Designing a minibinder against S-adenosylmethionine decarboxylase proenzyme

How can two helices cover a surface that mixes oily and polar chemistry? Burying nonpolar side chains is generally favorable, but each polar group taken out of water needs a new partner. Our target, S-adenosylmethionine decarboxylase proenzyme from the Microgenomates group, poses this problem with a site built mostly from strands and loops.

Target sequence: MNNSNIELFGLHLMFDGYNCDPGKLDDREYVFNVIDGLREHIGMTELTKPVVVKALGNDHHDPGGLSGFVIIKESHISVHTFVKRKFVTADVYSCKQFDTNSVTNYLKKAFATEDADIFIQKRGLRYPKENLI

Starting binder: GSSDDSDEEEALAQARAELDYDIAKMNEALAIVDNALANGDFFQHREMYLATRAVLEAIIADLKRQRELLN

A model of the two together, with the target as the first chain:
């Protein structure tokens, strides 16, 4: 977290995980539990239970994986797995603050990897603070 | 190979049903987001739910493509 006390319009953590455990990436119930557990871990209220569905690969030998999603009161959490590539993308997007280091550590543990790119984007830096909720 | 075309038809029917169920669940989620957008008082919530809606629409589009392959 930076040194600013600025309340944020929105916070978007993007996690790209490499060399993940393919058994976990291909397990529909496991991915469901990762998403629901992450939501609970950061204290967000879900509007629905997570939904995890199969995603088709493309003709370029990308065999696909799973797409998981939960709507939270403040936006969403999503996960997309690419099983044969041992790759996962996860997004935590919320107007409520959350601990980005805690989320990062959760996802590394969940997908059994230490090899990840983390991108954190703060939205609405110039939006008047008196209009924030 | 099956010795009975009925087994293949049954497997396709099951696959269609599973996709139809998943599409229905995602449309229910989309309806929840649309209700939140309709009732939101703050621009901040609207922008967050629009982003949420875009992700849902992308997933639904992929599911519909999968479903069309089974026609």
């Amino acid at each position: 977290m930076n040194n600013s006390n600025i309340e944020l319009f929105g916070l978007h953590l993007m996690f790209d995980g490499y060399n993940c455990d393919p058994g976990k990436l291909d397990d529909r119930e496991y991915v469901f539990n990762v998403i629901d557990g992450l939501r609970e871990h950061i204290g967000m209220t879900e509007l629905t239970k997570p939904v995890v569905v199969k995603a088709l690969g493309n003709d370029h030998h990308d065999p696909g994986g799973l797409s998981g999603f939960v709507i939270i009161k403040e936006s969403h959490i999503s996960v997309h797995t690419f099983v044969k590539r041992k790759f996962v993308t996860a997004d935590v997007y919320s107007c409520k603050q959350f601990d980005t280091n805690s989320v990062t550590n959760y996802l590394k543990k969940a997908f059994a990897t230490e090899d990840a790119d983390i991108f954190i984007q703060k939205r609405g830096l110039r939006y008047p603070k008196e209009n924030l909720i | 190979g099956s010795s009975d075309d009925s087994d293949e038809e049954e497997a396709l029917a099951q696959a269609r049903a599973e996709l139809d169920y998943d599409i229905a669940k995602m449309n229910e989620a989309l309806a929840i987001v649309d209700n939140a957008l309709a009732n939101g008082d703050f621009f901040q919530h609207r922008e967050m739910y629009l982003a949420t809606r875009a992700v849902l629409e992308a997933i639904i589009a992929d599911l519909k493509r999968q479903r069309e392959l089974l026609n």

Every structure here is computed, and every verdict on binding is a prediction drawn from a modeled interface rather than a measurement. Each candidate is made from the current lead, which at first is the starting binder.

What does A29P+E47A+Q66R do? In the binder's first helix, A29 grazes target I71. In its second, E47 rests on target F9, while Q66 touches target L56 and hydrogen-bonds to the target's K54 backbone.

Result: Predicted binding is improved, and this candidate becomes the current lead. P29 meets target F69, and A47 stays on F9. R66 touches target A55, bonds to the target's L56 backbone and forms a salt bridge with target D62. No single change can be given the credit.

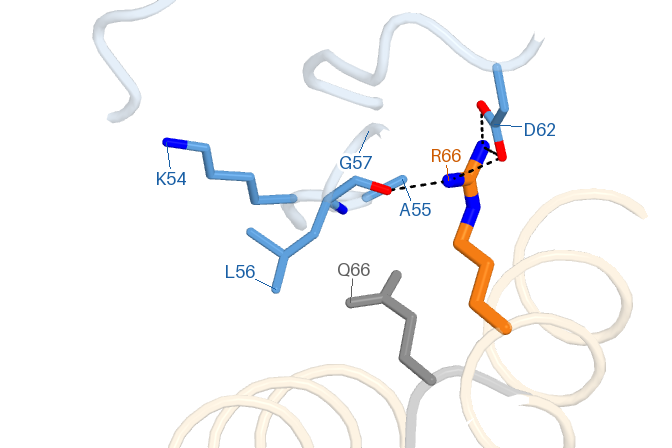
Q66R near target K54, L56 and D62, with the old side chain gray, the new one orange and target residues blue. In every panel, a dashed line is a polar contact in that particular model; only those that persist from model to model count as bonds in the text.

Binder M48 lies against target F9, S75, Y93 and C95. How does the larger side chain of M48W fare?

Result: Predicted binding is greatly reduced, and the binder cannot be placed reliably. A rigid double ring probably does not fit where flexible methionine does.

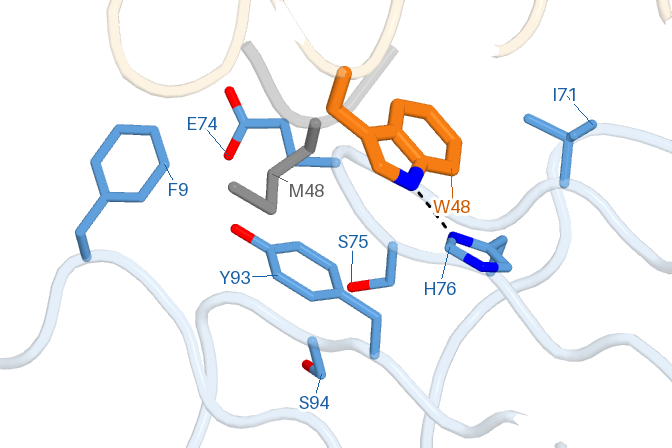
M48W among target F9, S75 and Y93.

What about A15L+E18A+A47R? Binder A15 and E18, in the first helix, only brush target L56, and binder A47 sits on target F9.

Result: Predicted binding is sharply reduced. With no dependable model of the complex and three changes at once, the cause stays open.

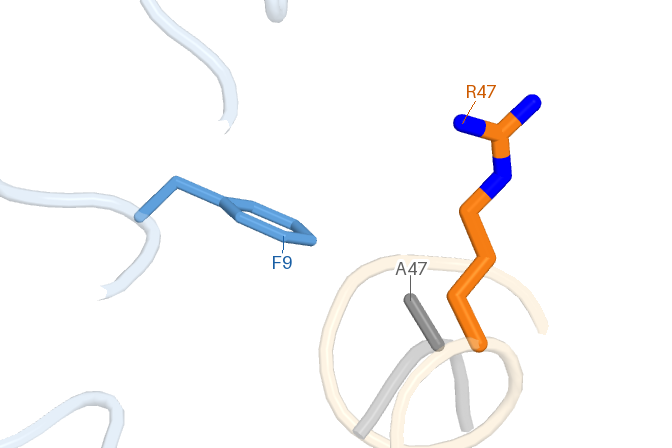
A47R beside target F9.

Binder A58, in the second helix, makes no lasting contact with the target. What happens when A58S adds a hydroxyl?

Result: Predicted binding is improved, so A58S joins the current lead. Serine makes no lasting contact either, and the interface does not explain the gain.

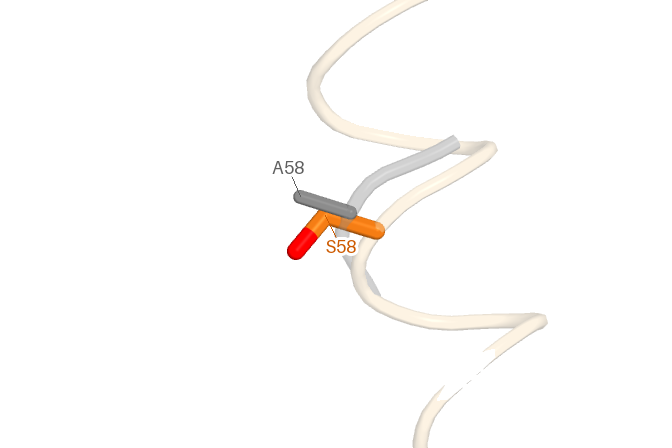
A58S, with no target residue close enough to draw.

Binder A51 faces the ring of target Y93. What does A51L do there?

Result: Predicted binding is strongly reduced. Leucine still touches Y93, but binder F43 leaves target F9. The extra bulk may nudge the second helix out of position.

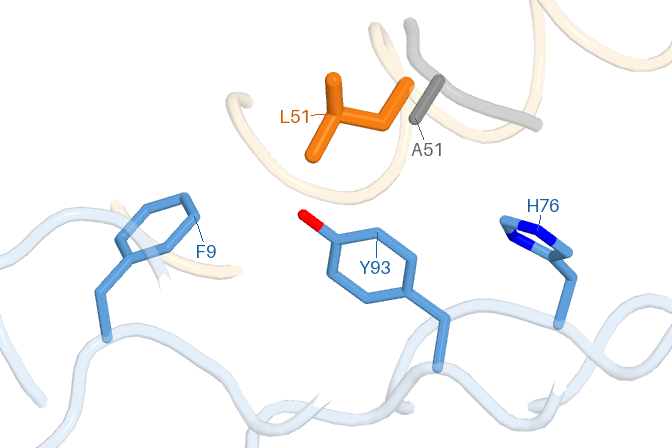
A51L near target F9, H76 and Y93.

In the first helix, binder D22 forms a salt bridge with target R28, touches target V53 and hydrogen-bonds to the target's K54 backbone. What follows from D22K?

Result: Predicted binding is greatly reduced, and no trustworthy arrangement emerges. Lysine presumably turns attraction to R28 into repulsion, and its side chain cannot accept a hydrogen bond.

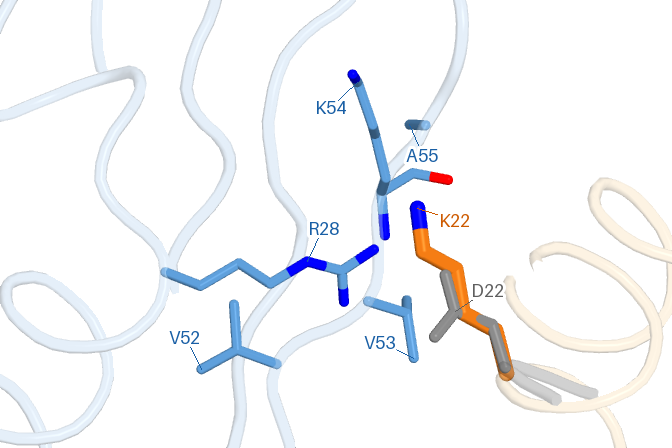
D22K laid onto the earlier design's pose, near target R28, V53 and K54.

How does A51P+D62E+L63R fare? Along the binder's second helix, A51 touches target Y93, D62 grazes target A55, and L63 rests on target V53.

Result: Predicted binding is reduced. P51 keeps its contact and R63 bonds to the backbone of target V53 and K54, but binder E62 approaches the like charge of target D62. That repulsion, or proline straining the helix, could outweigh the new bonds.

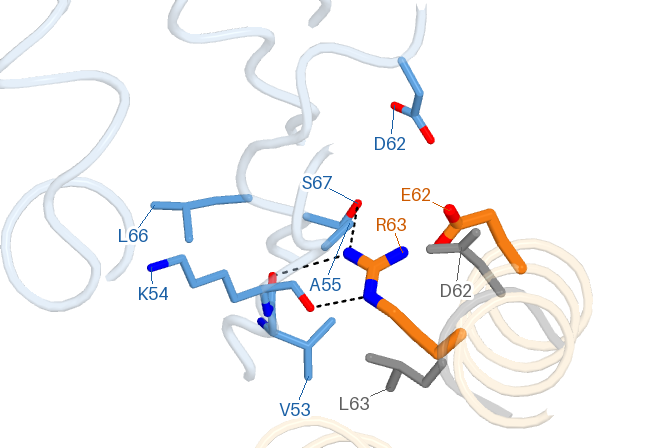
L63R and D62E near target V53, K54, A55 and D62.

What if D22A puts a small, neutral side chain where binder D22 meets target R28, V53 and K54?

Result: Predicted binding is sharply reduced. Alanine retains the V53 contact but loses the salt bridge and the hydrogen bond. Since removing and reversing the charge are both costly, the carboxylate itself appears to matter.

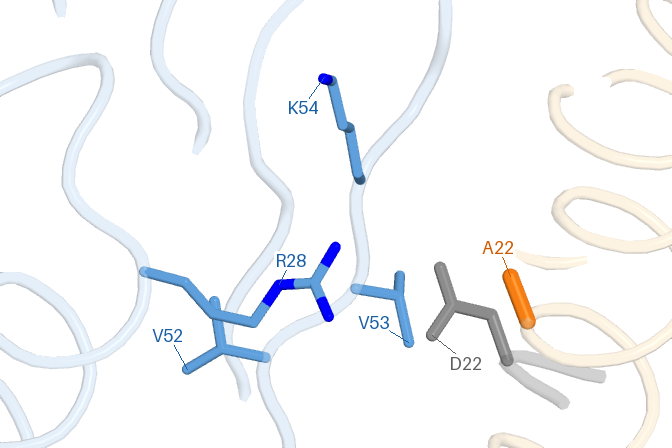
D22A near target R28, V53 and K54.

M48L offers a branched side chain of similar size where binder M48 touches target F9, S75, Y93 and C95. How does it compare?

Result: Predicted binding is reduced. Leucine keeps the other partners but loses F9, as does binder F43. Methionine's slender reach seems to suit this spot.

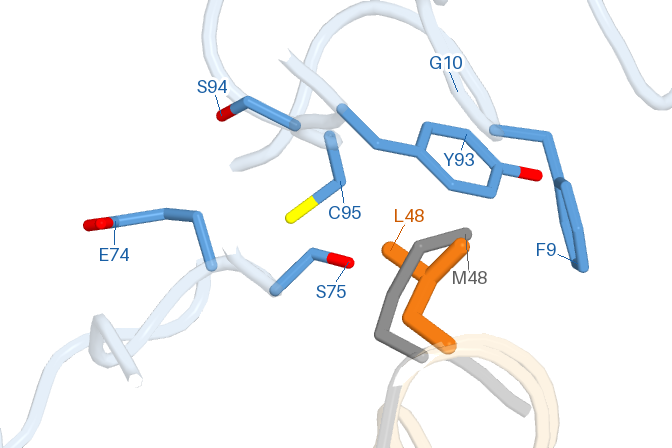
M48L among target F9, S75, Y93 and C95.

Binder L56 lies against F69, on a target strand. What is the effect of L56N?

Result: Predicted binding is strongly reduced, leaving the binder's placement uncertain. Asparagine is not much smaller than leucine, but its amide would probably give up water without finding a polar partner on the ring.

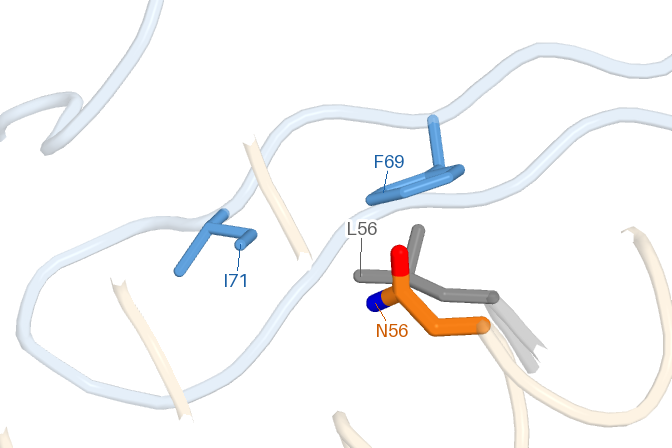
L56N beside target F69 and I71.

At the start of the second helix, binder F43 touches target F9. What does F43Q bring?

Result: Predicted binding is reduced. Glutamine contacts target Y127 instead, binder M48 loses F9, and binder T52 loses its bond to the target's S75 backbone. The phenyl ring may help seat this end of the helix.

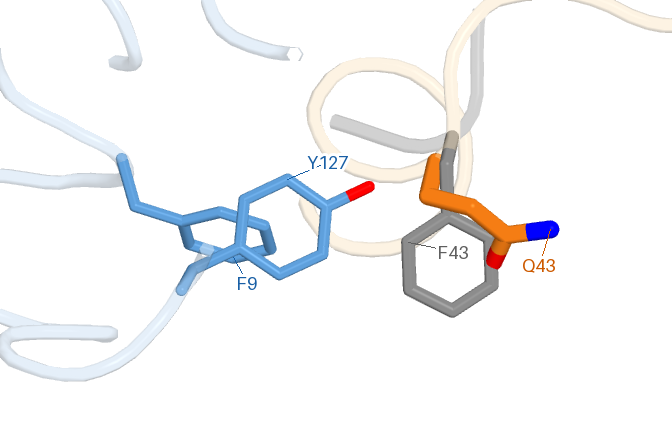
F43Q near target F9 and Y127.

Binder M26 reaches from the first helix to target F69. How does M26V, also nonpolar, perform?

Result: Predicted binding is greatly reduced. Valine only skims target V51 and V53, and binder K25 loses its bond to the target's V52 backbone. Valine is probably too short, and it is also less comfortable in helices.

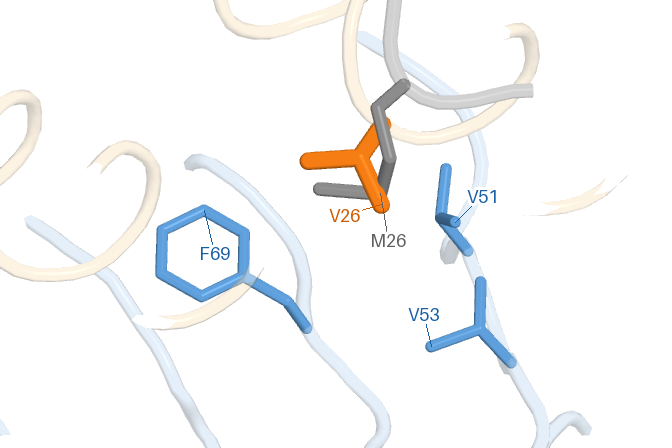
M26V near target V51, V53 and F69.

What comes of F43S+Q44N+Y49L? Binder F43 touches target F9. Binder Q44 lies against target F9 and L132 and bonds to the target backbone at F9 and I133. Binder Y49 touches target L47 and bonds to the target's K73 backbone.

Result: Predicted binding is sharply reduced. S43 meets target I133 and N44 still finds backbone partners, but L49 loses the K73 bond and hardly reaches L47. Removing two aromatic rings may be responsible, though the changes cannot be separated.

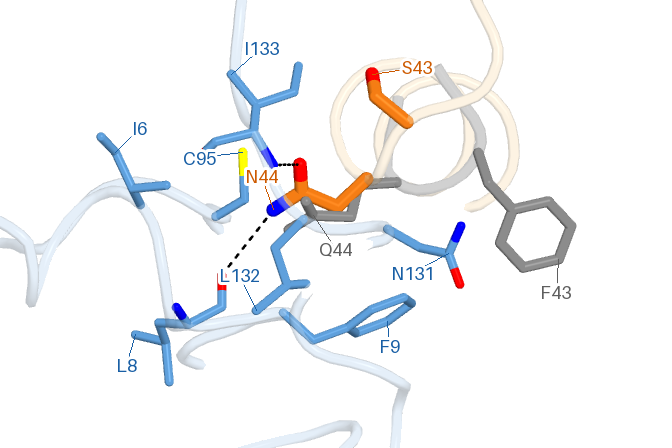
Q44N and F43S near target L8, F9, L132 and I133.

Binder T52 touches target I71 and H76 and hydrogen-bonds to both H76 and the target's S75 backbone. What happens when T52S removes its methyl group?

Result: Predicted binding is improved, and T52S is carried into the current lead. Serine holds on to H76 alone. Several contacts with target F9 vanish, while binder K25, M26 and E28 gain contacts with target V53, V51 and T48, respectively. The smaller residue may let the first helix settle closer.

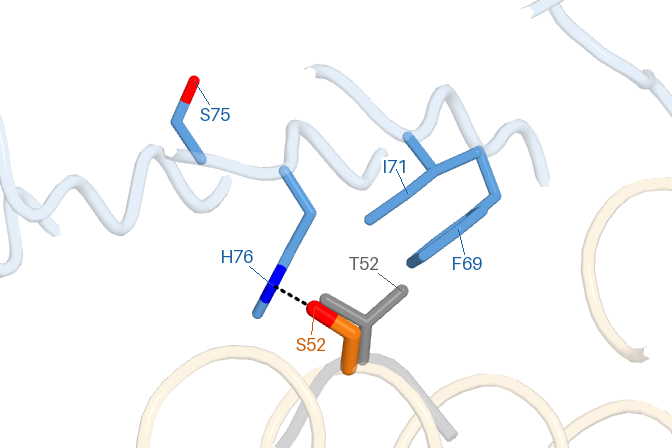
T52S near target I71, S75 and H76.

Binder M48 now lies against target E74, S75, Y93 and C95. How does a negative charge, M48D, fare here?

Result: Predicted binding is reduced, despite a new salt bridge to target R123. Aspartate loses S75 and C95, and binder Y49 loses its bond to target K73. The ion pair probably fails to repay the lost packing and the cost of burying a charge.

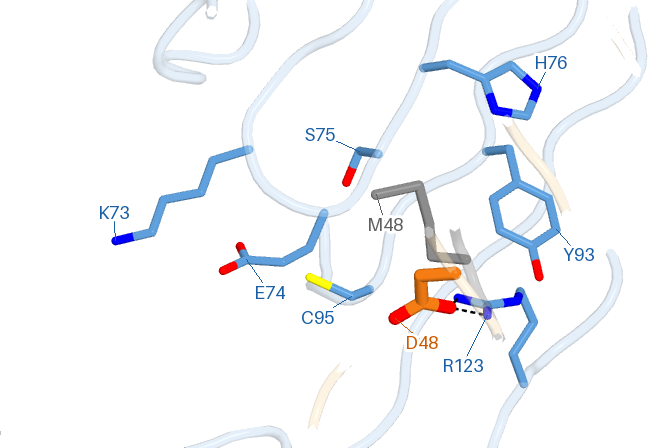
M48D near target E74, Y93 and R123.

Binder R66 runs along target A55, L56 and G57, bonding to that backbone and pairing with target D62. What does R66N do?

Result: Predicted binding is essentially unchanged, and the current lead keeps arginine. Asparagine merely touches target L56. Arginine's polar contacts may add little because water competes for them at the edge of the site.

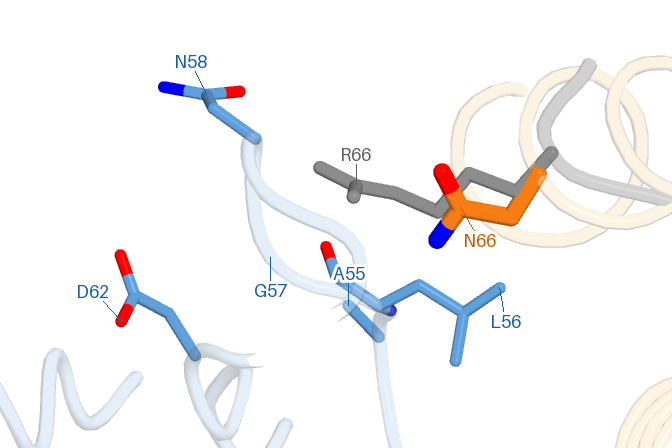
R66N near target A55, L56, G57 and D62.

How about E28F+F43Y+Y49W? Binder E28 hydrogen-bonds to target T48, binder F43 now grazes target Y127, and binder Y49 touches target I71 and bonds to the target's K73 backbone.

Result: Predicted binding is greatly reduced. F28 rests on target T48, Y43 on target K73, and W49 on target L47 and I71, but both hydrogen bonds are gone. Added bulk may be a poor substitute for them, although no one change is isolated.

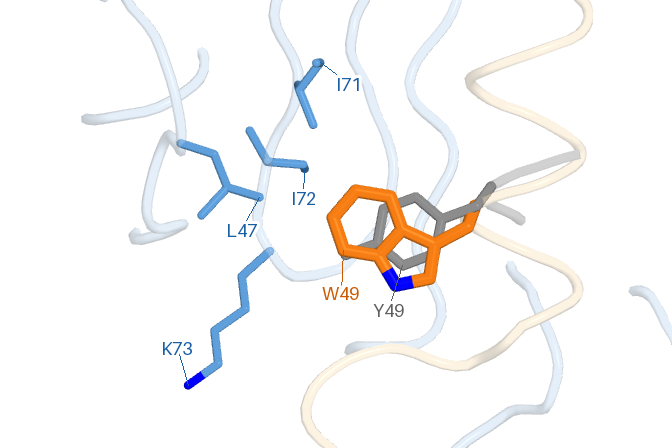
Y49W near target L47, I71 and K73.

Binder S52 touches and hydrogen-bonds to target H76. What happens with the longer, charged side chain of S52E?

Result: Predicted binding is strongly reduced. Glutamate loses the bond and only brushes target F69 and H76, while binder K25 and M26 lose their recent gains. Together with serine's advantage over threonine, this suggests a tight space suited to a small hydroxyl side chain.

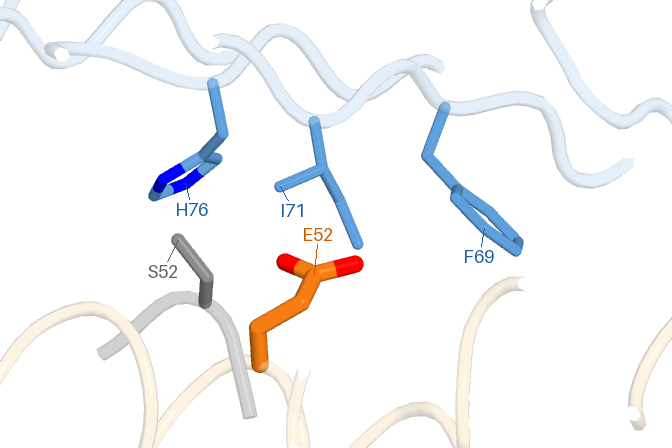
S52E near target F69, I71 and H76.

The best design overall is the T52S candidate, which carries A29P+E47A+T52S+A58S+Q66R. Its predicted binding is greatly improved over the start, and its interface is modeled with confidence.

Final binder: GSSDDSDEEEALAQARAELDYDIAKMNEPLAIVDNALANGDFFQHRAMYLASRAVLESIIADLKRRRELLN

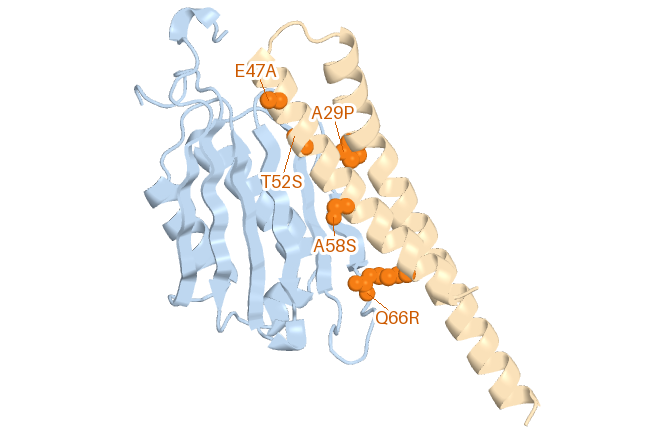
The whole final complex, with the target pale blue, the binder pale orange and side chains that differ from the start as orange spheres.

What, then, does this target want? The predictions favor a nonpolar binder face over target V51, V53, F69 and I71. Long M26 and oily L56 on the binder have direct support from single changes. Binder P29, I32, V33, V55 and L63 complete that face in the model, though none is tested alone.

Around that face, the predictions favor specific side chains on the binder: an acid at 22 to meet target R28, flexible methionine at 48 beside target Y93 and C95, small alanine at 51, and serine at 52 to bond with target H76. They prefer phenylalanine to glutamine at 43 and, for no visible reason, serine to alanine at 58. Tyrosine at 49 looks useful, but only on evidence from combined changes, while position 66 takes arginine or asparagine about equally.

They disfavor extra bulk at binder positions 48, 51 and 52, an acid at 48 or 52, a short branched residue at 26, a polar amide at 56, and loss of the negative charge at 22.